Biochemist: The target is a bacterial Eco29kI family restriction endonuclease.

Target sequence: MLRHDAEKLPPAEVFPGAGIYAIYYRGKLPLYGPLVAANAKRWRFPIYVGKATPPGGRKGKHFADEAPLTSSVYKRLQEHAESISQTKDLNLDDFRCRHLFVDEIWISLAESLLIDITQPVWNCVLDGFGNHPVGKQRSEGQRPTWDTLHPGREWARDLSANRLTPSDLISRVTEHLREFFAHPPDMDALLPR

Starting minibinder: MSEEARREFARALYIAFEYGYNLVLLRNKDDGSLYVRLYDPDFGDPDDFLDDDYEIEISIDPQ

A model of the two together, with the target as the first chain:
Amino acid sequence: MLRHDAEKLPPAEVFPGAGIYAIYYRGKLPLYGPLVAANAKRWRFPIYVGKATPPGGRKGKHFADEAPLTSSVYKRLQEHAESISQTKDLNLDDFRCRHLFVDEIWISLAESLLIDITQPVWNCVLDGFGNHPVGKQRSEGQRPTWDTLHPGREWARDLSANRLTPSDLISRVTEHLREFFAHPPDMDALLPR
Amino acid sequence: MSEEARREFARALYIAFEYGYNLVLLRNKDDGSLYVRLYDPDFGDPDDFLDDDYEIEISIDPQ
């Protein structure tokens, strides 16, 4: 139990490996109040879930026992920390993260399942945080909803405004969090040791 | 993968995240059915506890 505490975002030391990760929030924005309350004793409900695959595809399949050549999870977490640091309203010190190492062929499934059970608002309501905008800049031409609600990232500043306003997004986030935390999944269904 | 199995895997994945367990997906050799198990890495390798009728399909490690 104590060996797997949530760690600083980004983690203090570079580490090798690919897999999935979760980012948690315990800040002061009233918008995220229900999430912060749910995380008061323990970092349990993520604000974001993501994945990091090895570069070059199937390298892990042939070298299962070898140390990964890249730091894919660490690099993604570092990029996310930078995104948060660029905003005007989020404070990086309010975030923590966890990760799991996952074999390449299962990474997408593991990410999808964790999203389904934890319903992170930055996956389910807002888009664009993970540097995975809905389509390319040229194809959509709109600022992601994440960057609309939490402005600061330089590359998003020059995009056309989203049709959804910050007020619209606040309403959507508020409703999502209210619905999810009205009947949260039982995260304390403990395994016997 | 059935919806029930997906839900079971999702719960196990969350527990592996929070409590630092190994998560393994076991395949029954006779009928190919899949089961999710959590192992405390302090108790040893999952292979040491494996019934002969099962093999490990996936092993997911907390680190």

Structural biologist: Every structure and binding outcome here is a computed prediction, not a measurement.

Biochemist: The first trial is F17R, in the binder's first helix. Does it favour binding or disfavour it?

Structural biologist: It disfavours predicted binding. An aromatic ring gives way to a long, positively charged side chain. Neither version docks convincingly, so I can't trace the loss to a contact. The starting design remains the incumbent, our best so far.

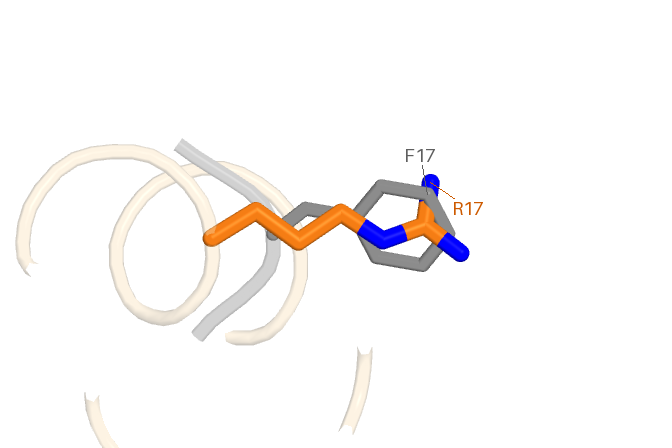
F17R with the old binder laid onto the new pose, the old side chain gray and the new orange; target residues, blue in close-ups, are too distant to draw. Dashes in these pictures mark polar contacts in a single prediction; some don't hold up in repeat predictions, and the text doesn't count them.

Biochemist: Can the A10V variant, changed in the same helix, out-bind the incumbent?

Structural biologist: No, it is predicted to fall short. Valine is bulkier and suits helices less well than alanine, which might matter, but there is no dependable complex in which to check.

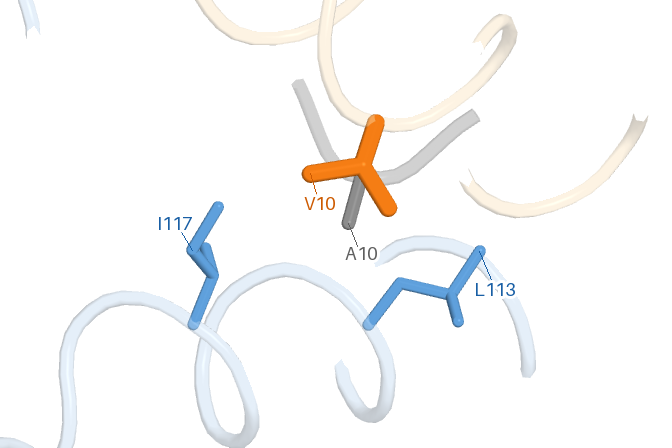
A10V with target residues L113 and I117.

Biochemist: Take R6G and F9N in the first helix, I60F in the third strand and Q63K in the tail. Is that set deleterious?

Structural biologist: Yes, deleterious in the model. Glycine and asparagine could loosen the helix, but with the docking unresolved and the substitutions made together, none can be singled out.

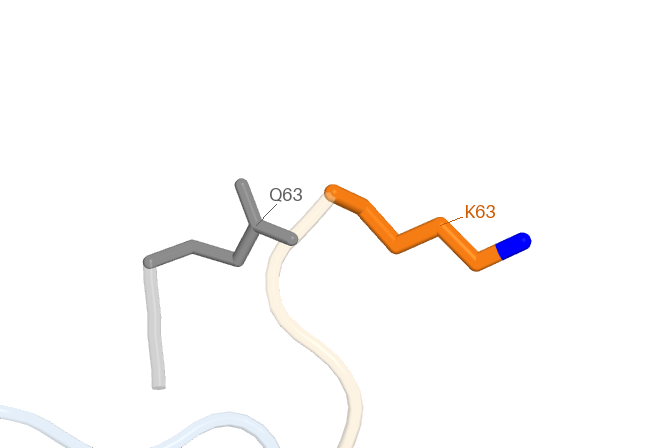
Q63K with the old binder laid onto the new pose and no target residue near enough to draw.

Biochemist: Suppose we introduce E18R into the first helix. What happens to binding?

Structural biologist: Predicted binding decreases. This reverses a charge, so the target may prefer an acid here. That is only an inference, since neither binder settles into a reliable position.

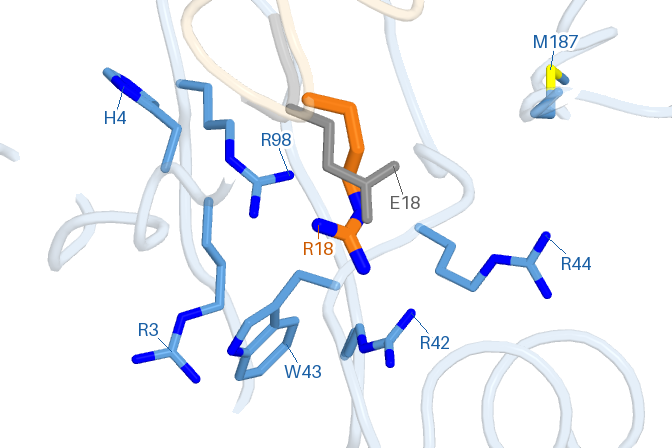
E18R with target residues R3, H4, R42, W43, R44, R98 and M187.

Biochemist: Do M1I at the amino terminus, R11V and A16F in the first helix, and D42Y in a loop compromise recognition?

Structural biologist: Yes, modelled recognition is compromised. The set removes charges and adds hydrophobic bulk, yet the binder's placement remains uncertain and offers no explanation.

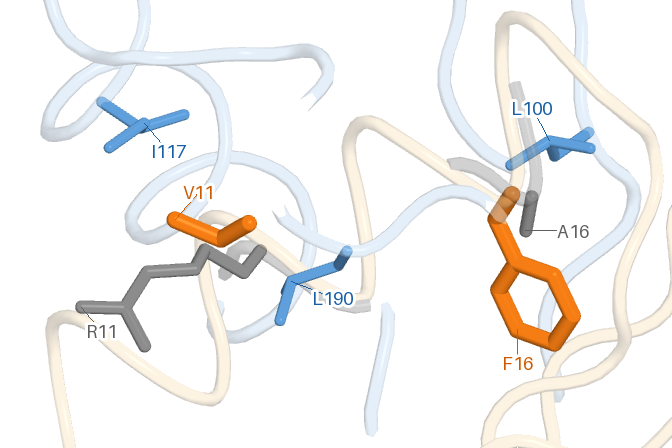
R11V and A16F with target residues L100, I117 and L190.

Biochemist: Before R11Q alone goes on the order sheet, does it hurt binding?

Structural biologist: No, it's predicted to be essentially neutral. The arginine had no trustworthy contacts, whereas the glutamine rests against the target's I117 and L190. Those contacts bring no clear gain, so we keep the starting design.

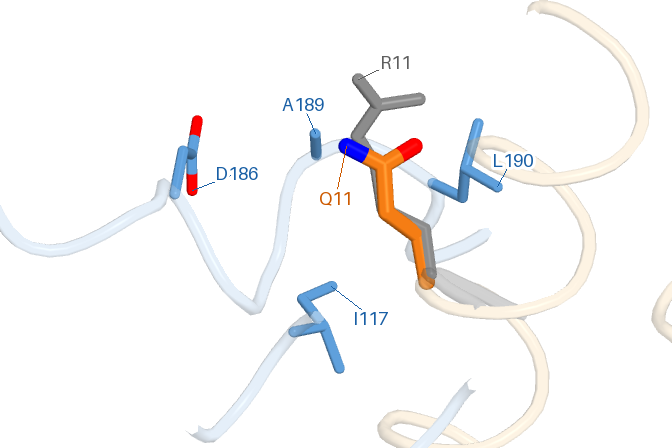
R11Q with target residues I117, D186, A189 and L190.

Biochemist: Does Y19L, at the end of the first helix, favour binding or disfavour it?

Structural biologist: The prediction disfavours it. Leucine lacks tyrosine's flat ring and hydrogen-bonding hydroxyl. Either could matter, but the docking is too doubtful to say which.

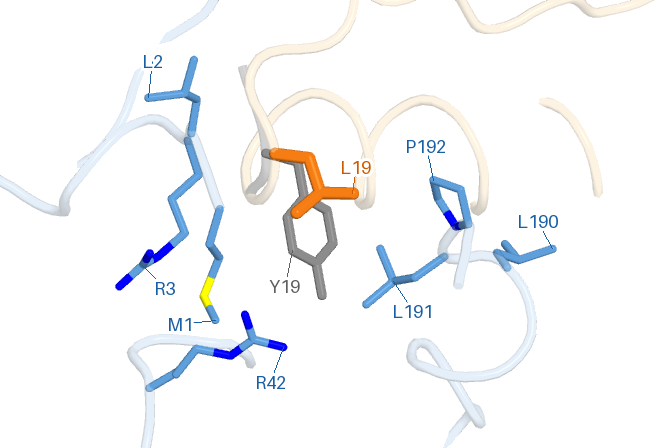
Y19L with target residues M1, L2, R3, R42, L190, L191 and P192.

Biochemist: Can a variant with I15V, A16G and F17Q in that helix, plus Q63R in the tail, out-bind the incumbent?

Structural biologist: No, it falls short in the calculation. The helix loses hydrophobic surface and gains a flexible glycine. Those are plausible costs, though there is no settled interface to confirm them.

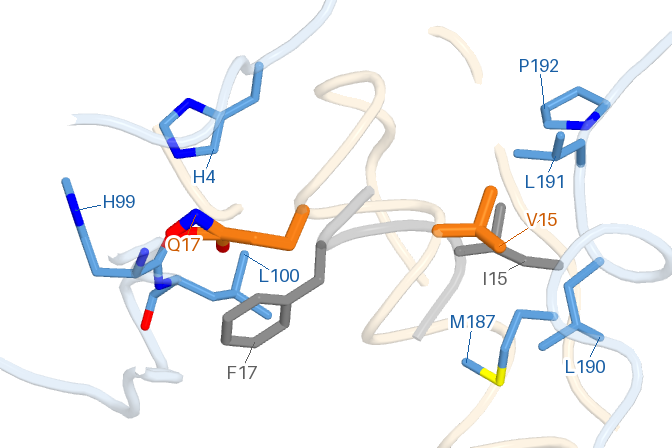
F17Q and I15V with target residues H4, H99, L100, M187, L190, L191 and P192.

Biochemist: Are L13E and E18K in the first helix, with I60L and P62V near the carboxyl terminus, deleterious?

Structural biologist: Yes, they are expected to be. The binder's position 18 again turns positive, and a leucine becomes an acid. Neither complex is credible enough to assign blame, and the starting design stays.

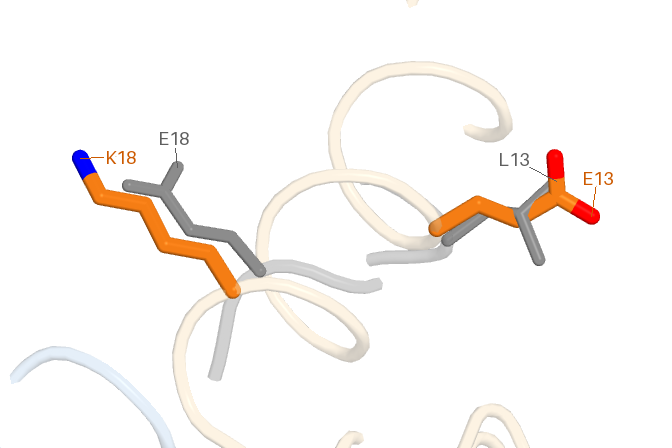
L13E and E18K with the old binder laid onto the new pose and no target residue within drawing range.

Biochemist: What happens to binding if we introduce I58T in the third strand?

Structural biologist: Predicted binding increases greatly. With isoleucine there was no well-defined complex. Now there is one, in which threonine hydrogen-bonds to the target's D103 and packs against its W106.

Threonine keeps the branched shape that suits a strand and adds a hydroxyl. I infer that it fits a spot where an acid adjoins an aromatic ring, offering something to each. The I58T variant becomes the incumbent.

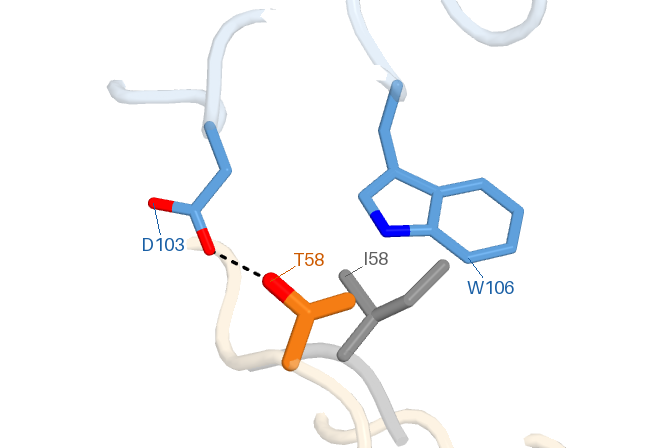
I58T with target residues D103 and W106.

Biochemist: Does D61Y, further along that strand, compromise recognition?

Structural biologist: No, modelled recognition improves. The aspartate already makes a backbone-to-backbone hydrogen bond with the target's F101. Tyrosine keeps it and also packs against F101, so aromatic contact probably reinforces the pairing of the strands. Elsewhere, the binder's P62 gains contact with target L100, while its L13 loses contact with target L113. D61Y is carried forward alongside I58T.

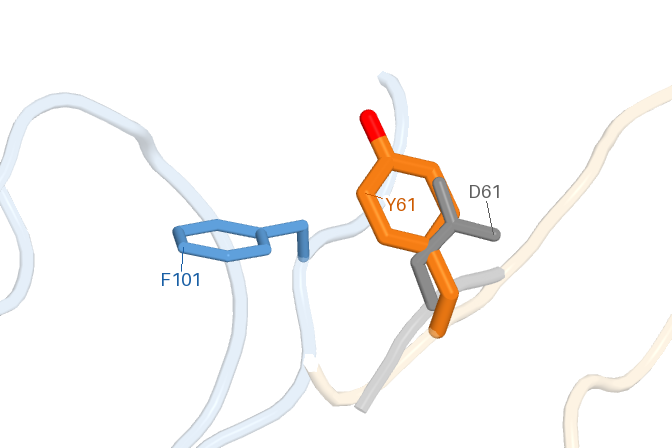
D61Y with target residue F101.

Biochemist: Before I order Y14F in the first helix, L50A in a loop, and P62S and Q63R in the tail, do they hurt binding?

Structural biologist: No, they are predicted to help. The binder's Y14 hydrogen-bonds to the target's R44, including its backbone, and packs against T118 and M187. Phenylalanine gives up those bonds but contacts target R44, F45, T118 and M187, which suggests a nonpolar ring is enough there.

Biochemist: So does Y14F earn the credit?

Structural biologist: We can't isolate it. The binder's position 50 has no lasting target contact either way. Its P62 packs against target H4 and L100, whereas serine only grazes those and H99. Its Q63 brushes target H4 and F101, whereas arginine sits near target R3, a like charge. The binder also loses a hydrogen bond from Y19 to target D188, and packing from L38 to target P192 and P41 to target R3. The contacts don't readily explain the gain, but the whole set joins the incumbent.

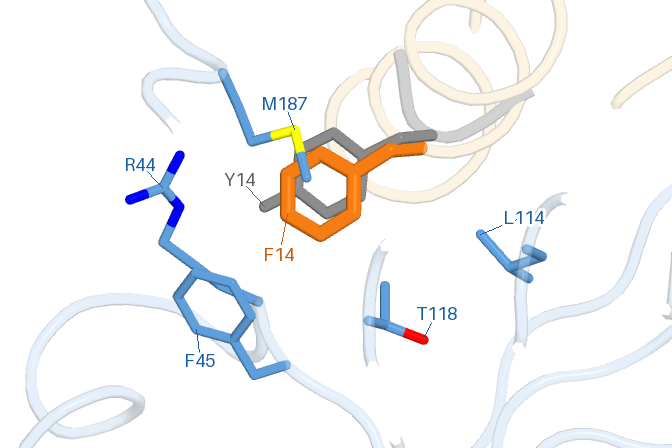
Y14F with target residues R44, F45, L114, T118 and M187.

Biochemist: Does I15L, in the first helix, favour binding or disfavour it?

Structural biologist: Neither, the model suggests. Isoleucine touches the target's L190, and leucine reaches M187 and L191 as well. The binder's E8 also picks up L190. This hydrophobic patch seems to accept either shape without rewarding the extra contact, so I15 stays.

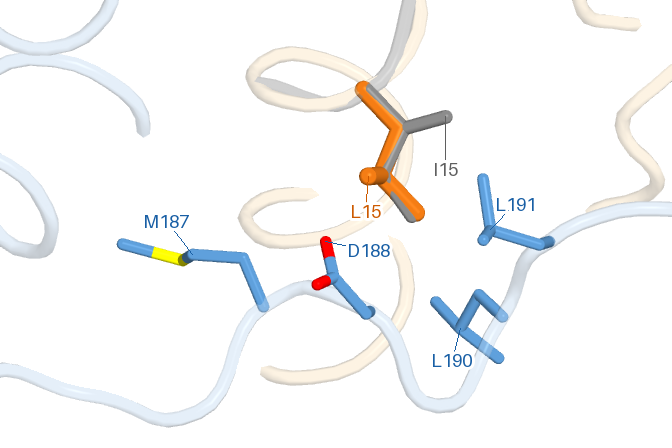
I15L with target residues M187, D188, L190 and L191.

Biochemist: Can the I60V variant, changed in the third strand, out-bind the incumbent?

Structural biologist: No, the prediction is a tie. Both side chains lie against the target's L100 and V102, so isoleucine's extra carbon looks dispensable. New packing from binder E18 to target R42, and from binder L38 to target L190, brings no evident benefit. We keep I60.

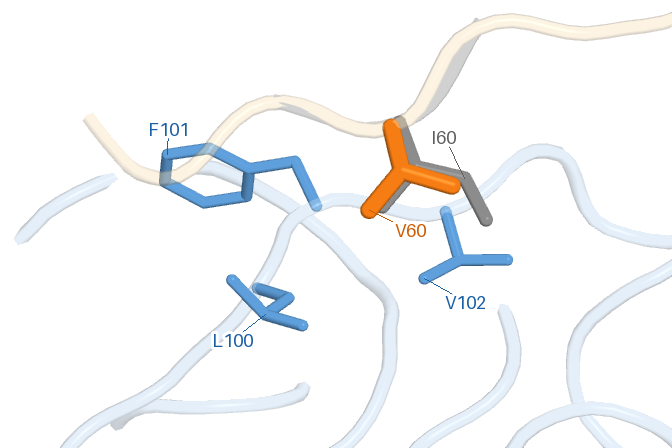
I60V with target residues L100, F101 and V102.

Biochemist: Is it deleterious to combine F17K and E18Q in the first helix with S59Y in the third strand and R63Y in the tail?

Structural biologist: Yes, severely so in the prediction. The binder's F17 nestles among target I20, Y21, A22, R98, H99, L100 and L114, with a backbone hydrogen bond to R98. Lysine retains only L100 and L114. The binder's E18 forms salt bridges with target R42 and R44, while neutral glutamine merely skims Y24, W43, R44 and R98.

Binder position 59 hardly touches the target either way. Y63 replaces the like-charge encounter with packing on target F101, but the binder's R11, F14 and A16 lose contact with target I117, F45 and L100, respectively. I suspect the lost ring and salt bridges, consistent with F17R and E18R each faring worse alone, but the shares can't be separated. The incumbent stands.

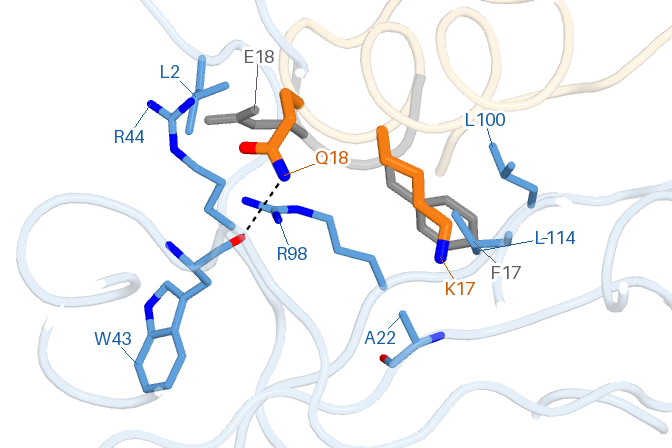
F17K and E18Q with target residues L2, A22, W43, R44, R98, L100 and L114.

Biochemist: Suppose we introduce Y61W in the third strand. What happens to binding?

Structural biologist: Computed binding stays put. Tryptophan preserves both the backbone hydrogen bond and the packing with target F101, and the binder's L38 regains contact with target P192. Either aromatic apparently serves, with no advantage from the larger one, so Y61 remains.

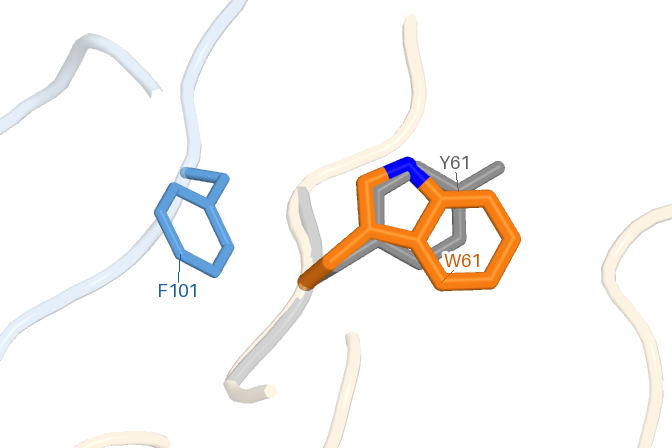
Y61W with target residue F101.

Biochemist: Does F17R in the first helix, together with Y21F and F43M in loops and E57D in the third strand, compromise recognition?

Structural biologist: Yes, predicted recognition is badly compromised, and the binder no longer finds a reliable position. In the incumbent, F17 fills its pocket, E57 leans on target W106, and the binder's Y21 and F43 make no persistent target contact. Putting a charge into that largely hydrophobic pocket is the likeliest cause, since every variant replacing F17 fares worse, though the other substitutions may contribute. We discard the set.

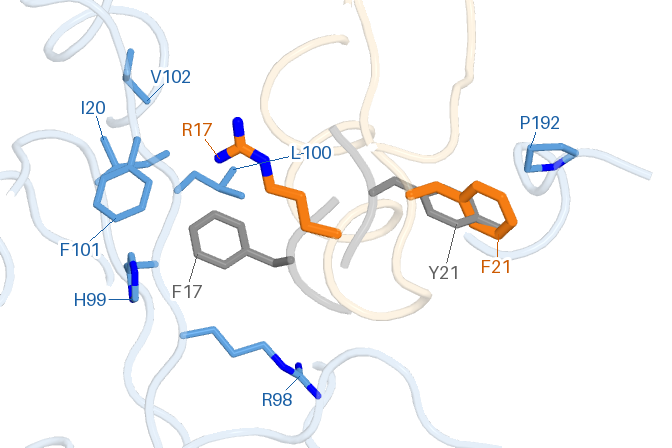
F17R and Y21F, with the variant laid onto the earlier design's pose, beside target residues I20, R98, H99, L100, F101, V102 and P192.

Biochemist: Which design is best overall?

Structural biologist: The one carrying Y14F, L50A, I58T, D61Y, P62S and Q63R. It is predicted to bind far better than the start, with a confidently modelled interface.

Final sequence: MSEEARREFARALFIAFEYGYNLVLLRNKDDGSLYVRLYDPDFGDPDDFADDDYEIETSIYSR

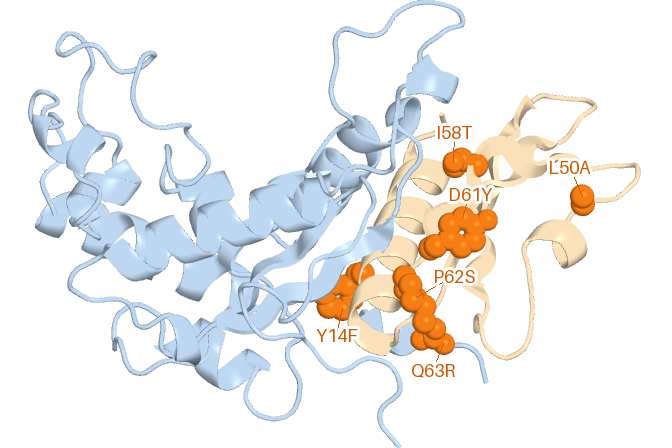
The whole final complex, with the target pale blue, the binder pale orange and side chains that differ from the start as orange spheres.

Biochemist: What does this target want from a binder?

Structural biologist: The predictions favour a helix and a strand working together. On the binder's helix, F9, A10, L13 and F14 cover a mostly hydrophobic target surface running from W106 to T118. Position 17 appears to need its phenylalanine for the pocket around target L100 and L114, while position 15 accepts isoleucine or leucine.

On the binder's strand, the clearest preference is threonine at 58, meeting target D103 and W106. Isoleucine or valine suits 60, and tyrosine or tryptophan at 61 adds packing to the backbone pairing with target F101.

Acids complement the target's arginines: binder E18 pairs with R42 and R44, and binder D40 and D42 with R3. Binder Y19, which hydrogen-bonds to target R42, is also worth retaining. The predictions argue against charged or polar side chains at binder position 17, losing the acid at 18, and valine at 10. They also caution that extra contacts alone need not improve a design.